# Meeting a Charged Helical Face: An Antibody Fv against a DUF86 Protein

How does an antibody grip a helical surface crowded with lysine, arginine, glutamate and aspartate, with only a few nonpolar side chains between them? Charges need partners, nonpolar patches need cover, and a side chain that suits one spot may be wrong a turn away. The target is a bacterial DUF86 domain-containing protein. Every structure and binding effect described here is computed, not measured.

Target: MPELDVKRLKRYCLTIQENIEDICYLLSEYSDQELLGKRYLLKSLKYSLVEVAEAMANTLQHMLAKLKGEAAESYLEVAEKARRAELMDVELLGRLLFFFKFRNLLIHRYWEIDDKRLLKETRKGYRDFQVFVNKINELLEKR

Starting Fv, heavy chain (HC) and light chain (LC): VH: EVQLVESGGGLVQPGGSLRLSCAASEFKFEHSSMSWVRQAPGKGLEWVSVINVIGGTYYADSVKGRFTISRDSSKNTLYLQMNSLRAEDTAVYYCARRFLSRPKFYWGQGTLVTVSS VL: DIQMTQPPSPLFASVGDRVTITCRASQSDVFYLAWYQQKPGKAPKLLIYKASFLASGVPSRFSGSGSETEFTLTISSLQPDDFATYYCQQFGLNPYTFGQGTKVEIK

Numbering runs sequentially along each chain. In the starting model, HC E30 pairs with target R127, HC R97 with E29 and HC R102 with D22, while LC D29 pairs with K10 and LC K50 with E18. HC I54 and LC F31 add nonpolar packing. This design is the first running best.

## 1. HC position 97 and LC position 32

What happens when R to K at HC position 97 (CDR-H3) is combined with Y to F at LC position 32 (CDR-L1)? R97 hydrogen-bonds to target S28 and forms a salt bridge with E29; Y32 packs on L14 and E18 and hydrogen-bonds to E18.

The pair scores below the running best, which stays unchanged. The model settles on no reliable placement for either new side chain. F cannot make Y's hydrogen bond, a possible cause, but the two replacements are not separated here.

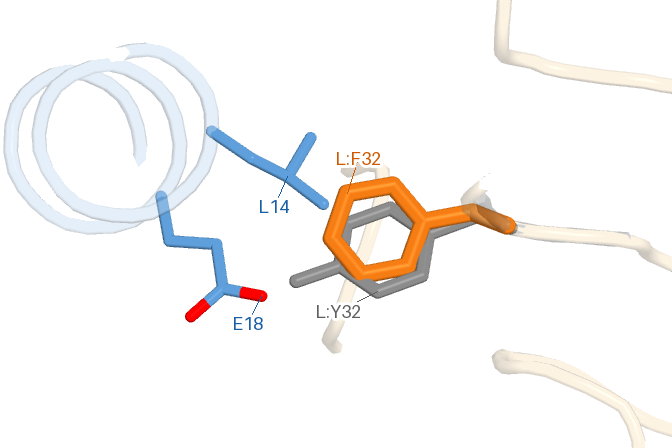
LC Y to F at position 32, with the old side chain gray, the new one orange and target L14 and E18 blue; the variant is laid onto the earlier pose. The close-ups each come from a single predicted structure, whose polar contacts are dashed; a bond that most other predictions lack is treated as absent in the text.

## 2. HC position 54

I54, in CDR-H2, packs on target R127, Q130 and V131. Does I to N at position 54 suit this spot?

The predicted effect is negative, so I54 stays. The position of N54 is left uncertain. A likely reason is that a polar side chain replaces a nonpolar one where packing was the only contact.

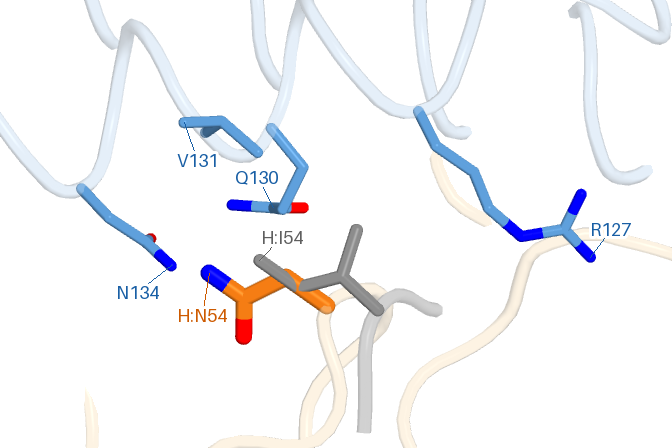
HC I to N at position 54, laid onto the earlier pose, with target R127, Q130, V131 and N134.

## 3. LC position 32

Y32 still packs on target L14 and E18 and hydrogen-bonds to E18. What does Y to Q at position 32 do?

This variant is a far better predicted binder and becomes the running best. Q32 keeps the hydrogen bond to E18 and the packing on L14. Nearby, HC L100 now packs on L14 and E18, and HC S101 hydrogen-bonds to E18, although HC F99 loses E21 and LC F31 loses K10. Perhaps the smaller polar side chain keeps the key bond while leaving the heavy chain more room.

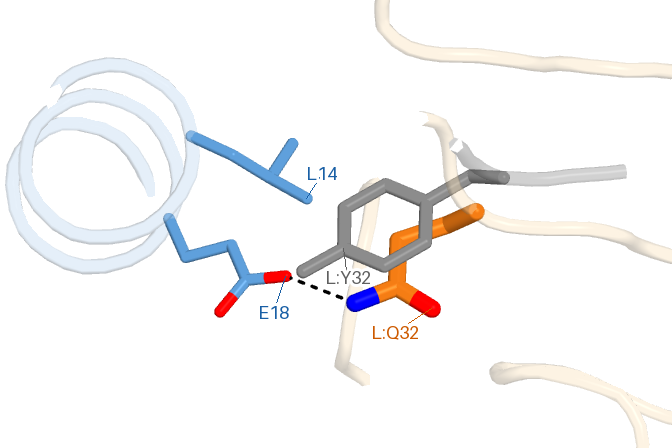
LC Y to Q at position 32, with target L14 and E18.

## 4. LC position 92

G92, in CDR-L3, makes only slight contact with target L14. Can G to D at position 92 add something useful?

It scores far below the running best and is dropped. D92 finds no lasting target contact, and HC L100 loses its packing on L14 and E21. A plausible reading is that a charge placed beside nonpolar L14 gains no partner there.

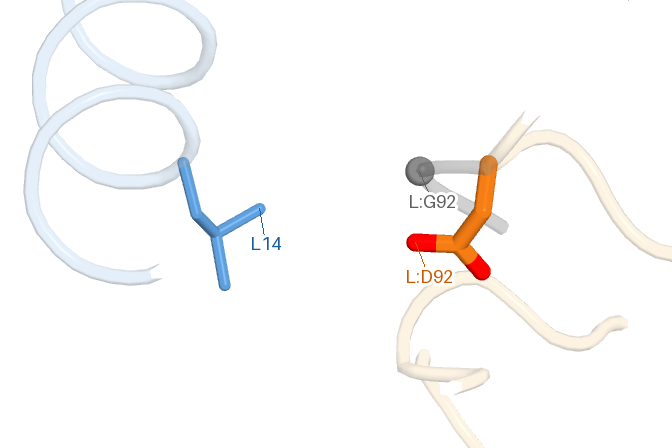
LC G to D at position 92, with target L14.

## 5. HC position 54 and LC position 30

Would slightly different nonpolar side chains serve as well? The replacements are I to L at HC position 54 and V to F at LC position 30 (CDR-L1). I54 packs on target R127, Q130 and V131; V30 packs on K10, R11 and L14.

Together they make a far poorer predicted binder, and the running best stands. Neither new side chain is placed with confidence. Both sites may be sensitive to shape, but the pairing hides which replacement does the harm.

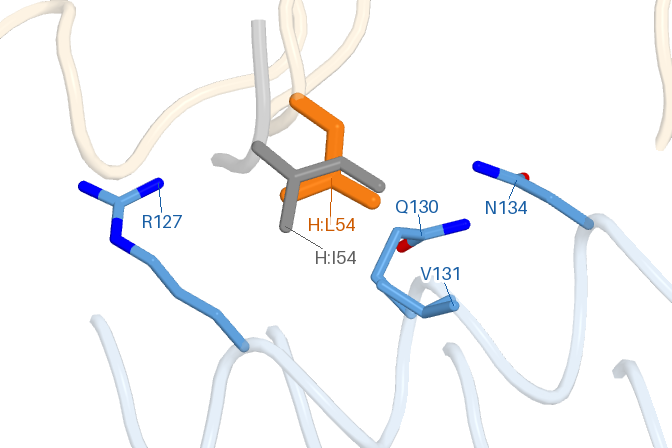
HC I to L at position 54, with target R127, Q130, V131 and N134.

## 6. HC position 54

If I54 packs on target R127, Q130 and V131, what is left after I to A at position 54?

The variant scores above the running best and replaces it. A54 touches only Q130, but HC N52 now hydrogen-bonds to N134 and HC Y58 to N137. Contacts by HC F27 and K28 with S28 disappear, as does F99 packing on Y25. A small nonpolar side chain may let its neighbors reach polar partners.

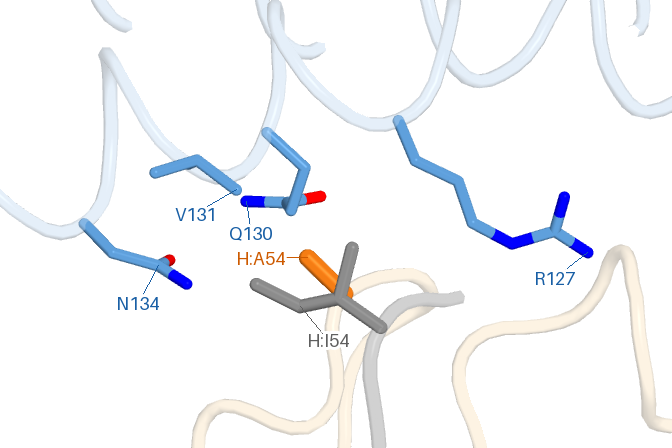
HC I to A at position 54, with target R127, Q130, V131 and N134.

## 7. LC position 94

N94, in CDR-L3, only grazes target N137. Does N to R at position 94 reach further?

The predicted effect is strongly negative, and N94 remains. The model offers no dependable position for R94. Its bulk and charge may be hard to fit where the original side chain had so little contact.

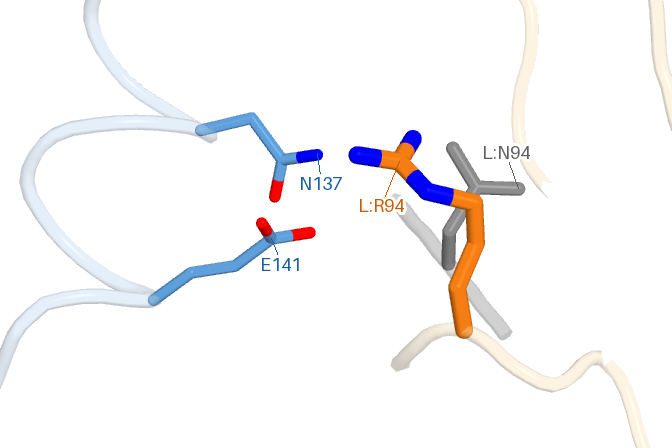
LC N to R at position 94, laid onto the earlier pose, with target N137 and E141.

## 8. HC position 52

N52, in CDR-H2, packs on target Q130 and hydrogen-bonds to N134. What changes with N to D at position 52, which is similar in size but negatively charged?

It is a better predicted binder and is carried forward. D52 keeps both contacts. Elsewhere, HC F99 regains Y25 and the backbone of HC S101 hydrogen-bonds to E21, while Y58 loses N137 and L100 loses L14. The direct contacts do not explain the gain; the new charge may matter on a helix that also carries R123 and R127.

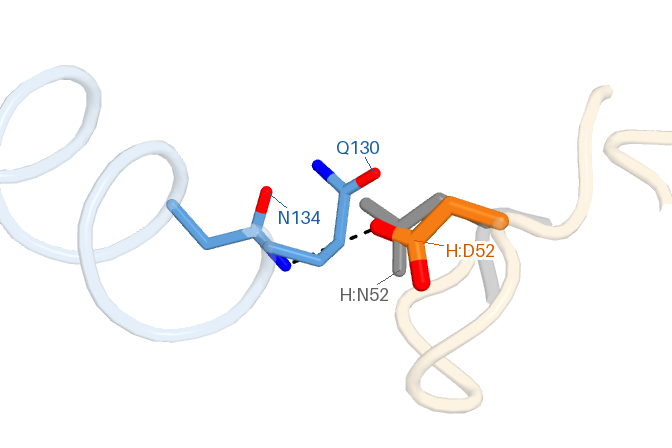
HC N to D at position 52, with target Q130 and N134.

## 9. HC position 54

A54 now packs on target Q130 alone. Is there room for A to K at position 54?

This variant scores far below the running best, so A54 stays. K54 has no trustworthy placement. A long, positively charged side chain probably fits poorly in a spot where I54 once packed against R127.

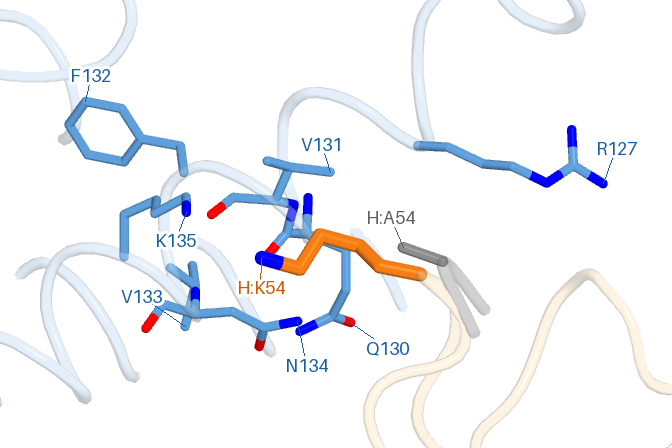
HC A to K at position 54, laid onto the earlier pose, with target residues including R127, Q130, V131 and N134.

## 10. LC position 93

L93, in CDR-L3, packs on target K10, C13 and N137, and its backbone hydrogen-bonds to N137. What follows from L to Y at position 93?

The prediction barely moves, and L93 is kept. Y93 packs only on K10. The lost contacts would suggest a penalty; an aromatic ring against a lysine may offset it.

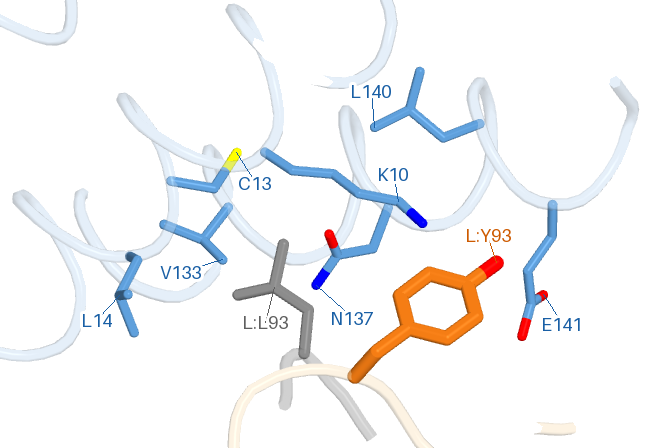
LC L to Y at position 93, with target residues including K10, C13 and N137.

## 11. HC position 52

D52 packs on target Q130 and hydrogen-bonds to N134. Does D to E at position 52, with the same charge on a longer side chain, do the same job?

It is a far poorer predicted binder, and D52 stays. E52 still packs on Q130 but loses the bond to N134. Since the charge is unchanged, the extra length is the likely problem.

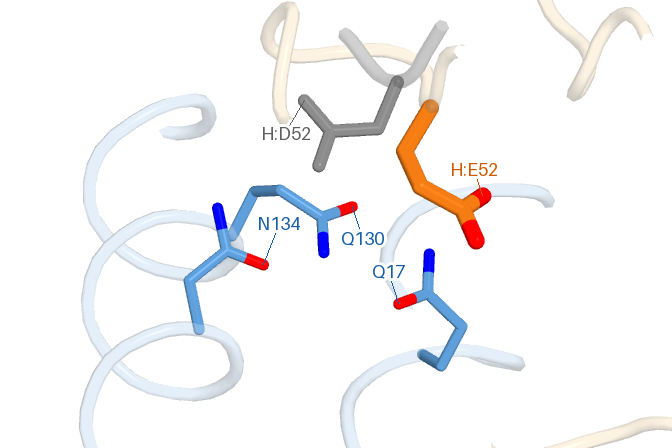
HC D to E at position 52, with target Q17, Q130 and N134.

## 12. HC position 58

Y58, in CDR-H2, hydrogen-bonds to target N134. How much depends on it when Y to K is made at position 58?

Very little, by this prediction: the variant scores level with the running best, which keeps Y58. K58 merely brushes N137, and the backbone bond from HC S101 to E21 is lost. The Y58 bond therefore seems to contribute modestly.

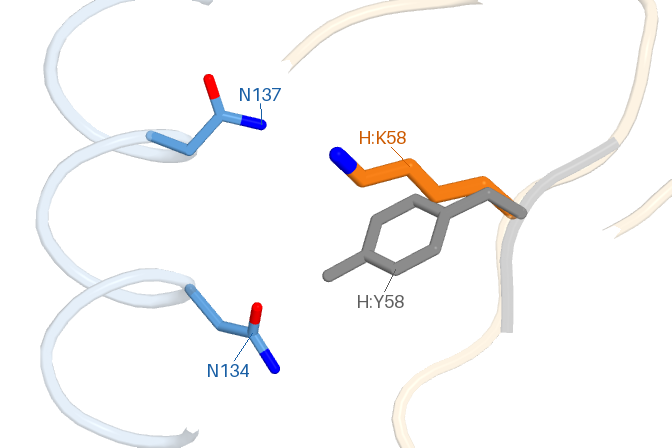
HC Y to K at position 58, with target N134 and N137.

## 13. HC position 32

S32, in CDR-H1, makes slight contact with target S28, close to E29. Does S to R at position 32 profit from that acidic neighbor?

The predicted effect is negative, and S32 remains. R32 does hydrogen-bond to S28 and form a salt bridge with E29, but HC R97 loses those same two contacts, and HC E30 loses its salt bridge with R127. The new arginine apparently displaces an existing one instead of adding to it.

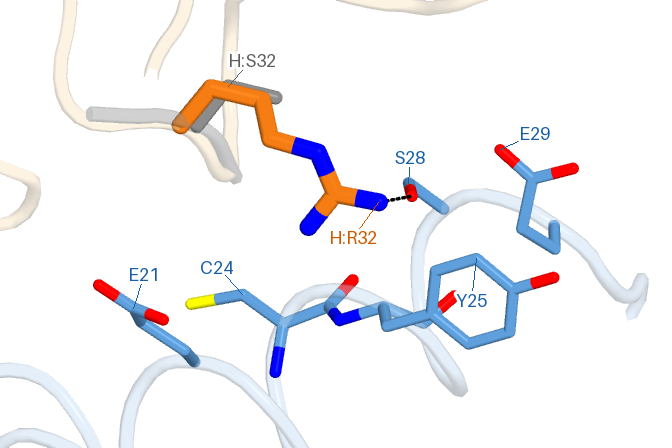
HC S to R at position 32, with target E21, C24, Y25, S28 and E29.

## 14. HC position 31 and LC position 93

What do two aromatic replacements do together: H to Y at HC position 31 (CDR-H1) and L to F at LC position 93? H31 packs on target C24, L27, S28 and Y126 and hydrogen-bonds to Y126. L93 packs on K10, C13 and N137, with a backbone bond to N137.

The pair scores above the running best and takes its place. Y31 keeps all the packing and hydrogen-bonds to R123 instead; F93 packs on K10 and N137. Some contacts vanish, including the LC E68 salt bridge with K7. Aromatic packing may favor both sites, but the gain cannot be assigned to either.

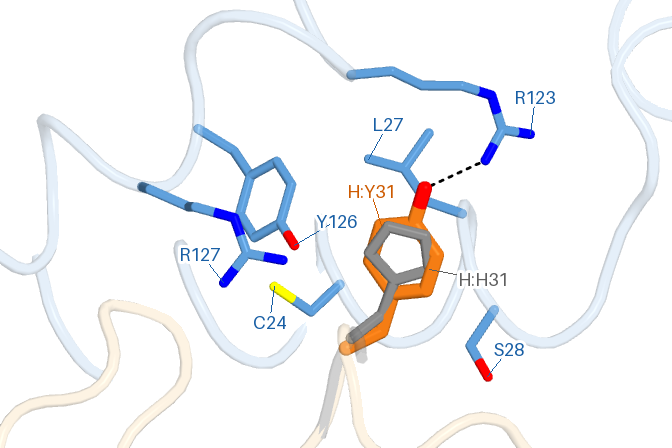
HC H to Y at position 31, with target C24, L27, S28, R123, Y126 and R127.

## The final design

The overall best is this last variant, predicted to be a far better binder than the start. It carries Y31, D52 and A54 in HC, and Q32 and F93 in LC.

Final Fv: VH: EVQLVESGGGLVQPGGSLRLSCAASEFKFEYSSMSWVRQAPGKGLEWVSVIDVAGGTYYADSVKGRFTISRDSSKNTLYLQMNSLRAEDTAVYYCARRFLSRPKFYWGQGTLVTVSS VL: DIQMTQPPSPLFASVGDRVTITCRASQSDVFQLAWYQQKPGKAPKLLIYKASFLASGVPSRFSGSGSETEFTLTISSLQPDDFATYYCQQFGFNPYTFGQGTKVEIK

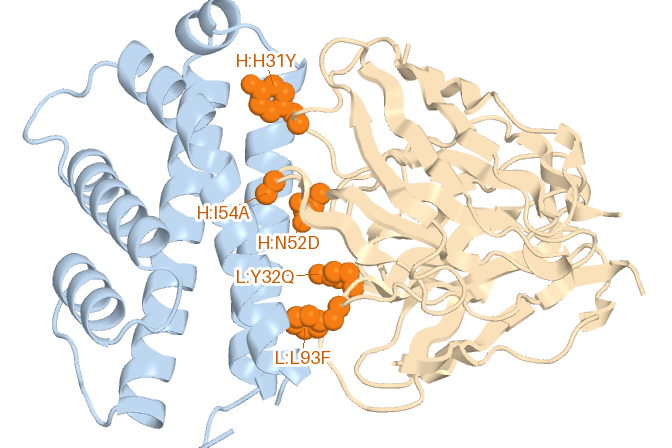
The whole final complex, with the target pale blue, the binder pale orange and the side chains that differ from the start as orange spheres.

## What this target wants from a binder

The predictions favor matched charges around a nonpolar center. In the final model, HC E30 meets R127, R97 meets E29, R102 meets D22, and LC D29 meets K10. HC F99 and L100 cover the middle of the site.

HC 54 favors a small, nonpolar side chain: A outscores I, while N and K do worse in their own comparisons. HC 52 favors a short acid that reaches N134; the longer E does not. LC 32 favors Q, which is compact and keeps the bond to E18. HC 31 appears to accept an aromatic Y, and LC 93 tolerates aromatics, though the benefit of Y31 and F93 is known only for the pair. HC 58 looks permissive.

What to avoid is added charge without a free partner, as with D at LC 92, R at LC 94 or K at HC 54, and a second arginine at HC 32 competing for E29.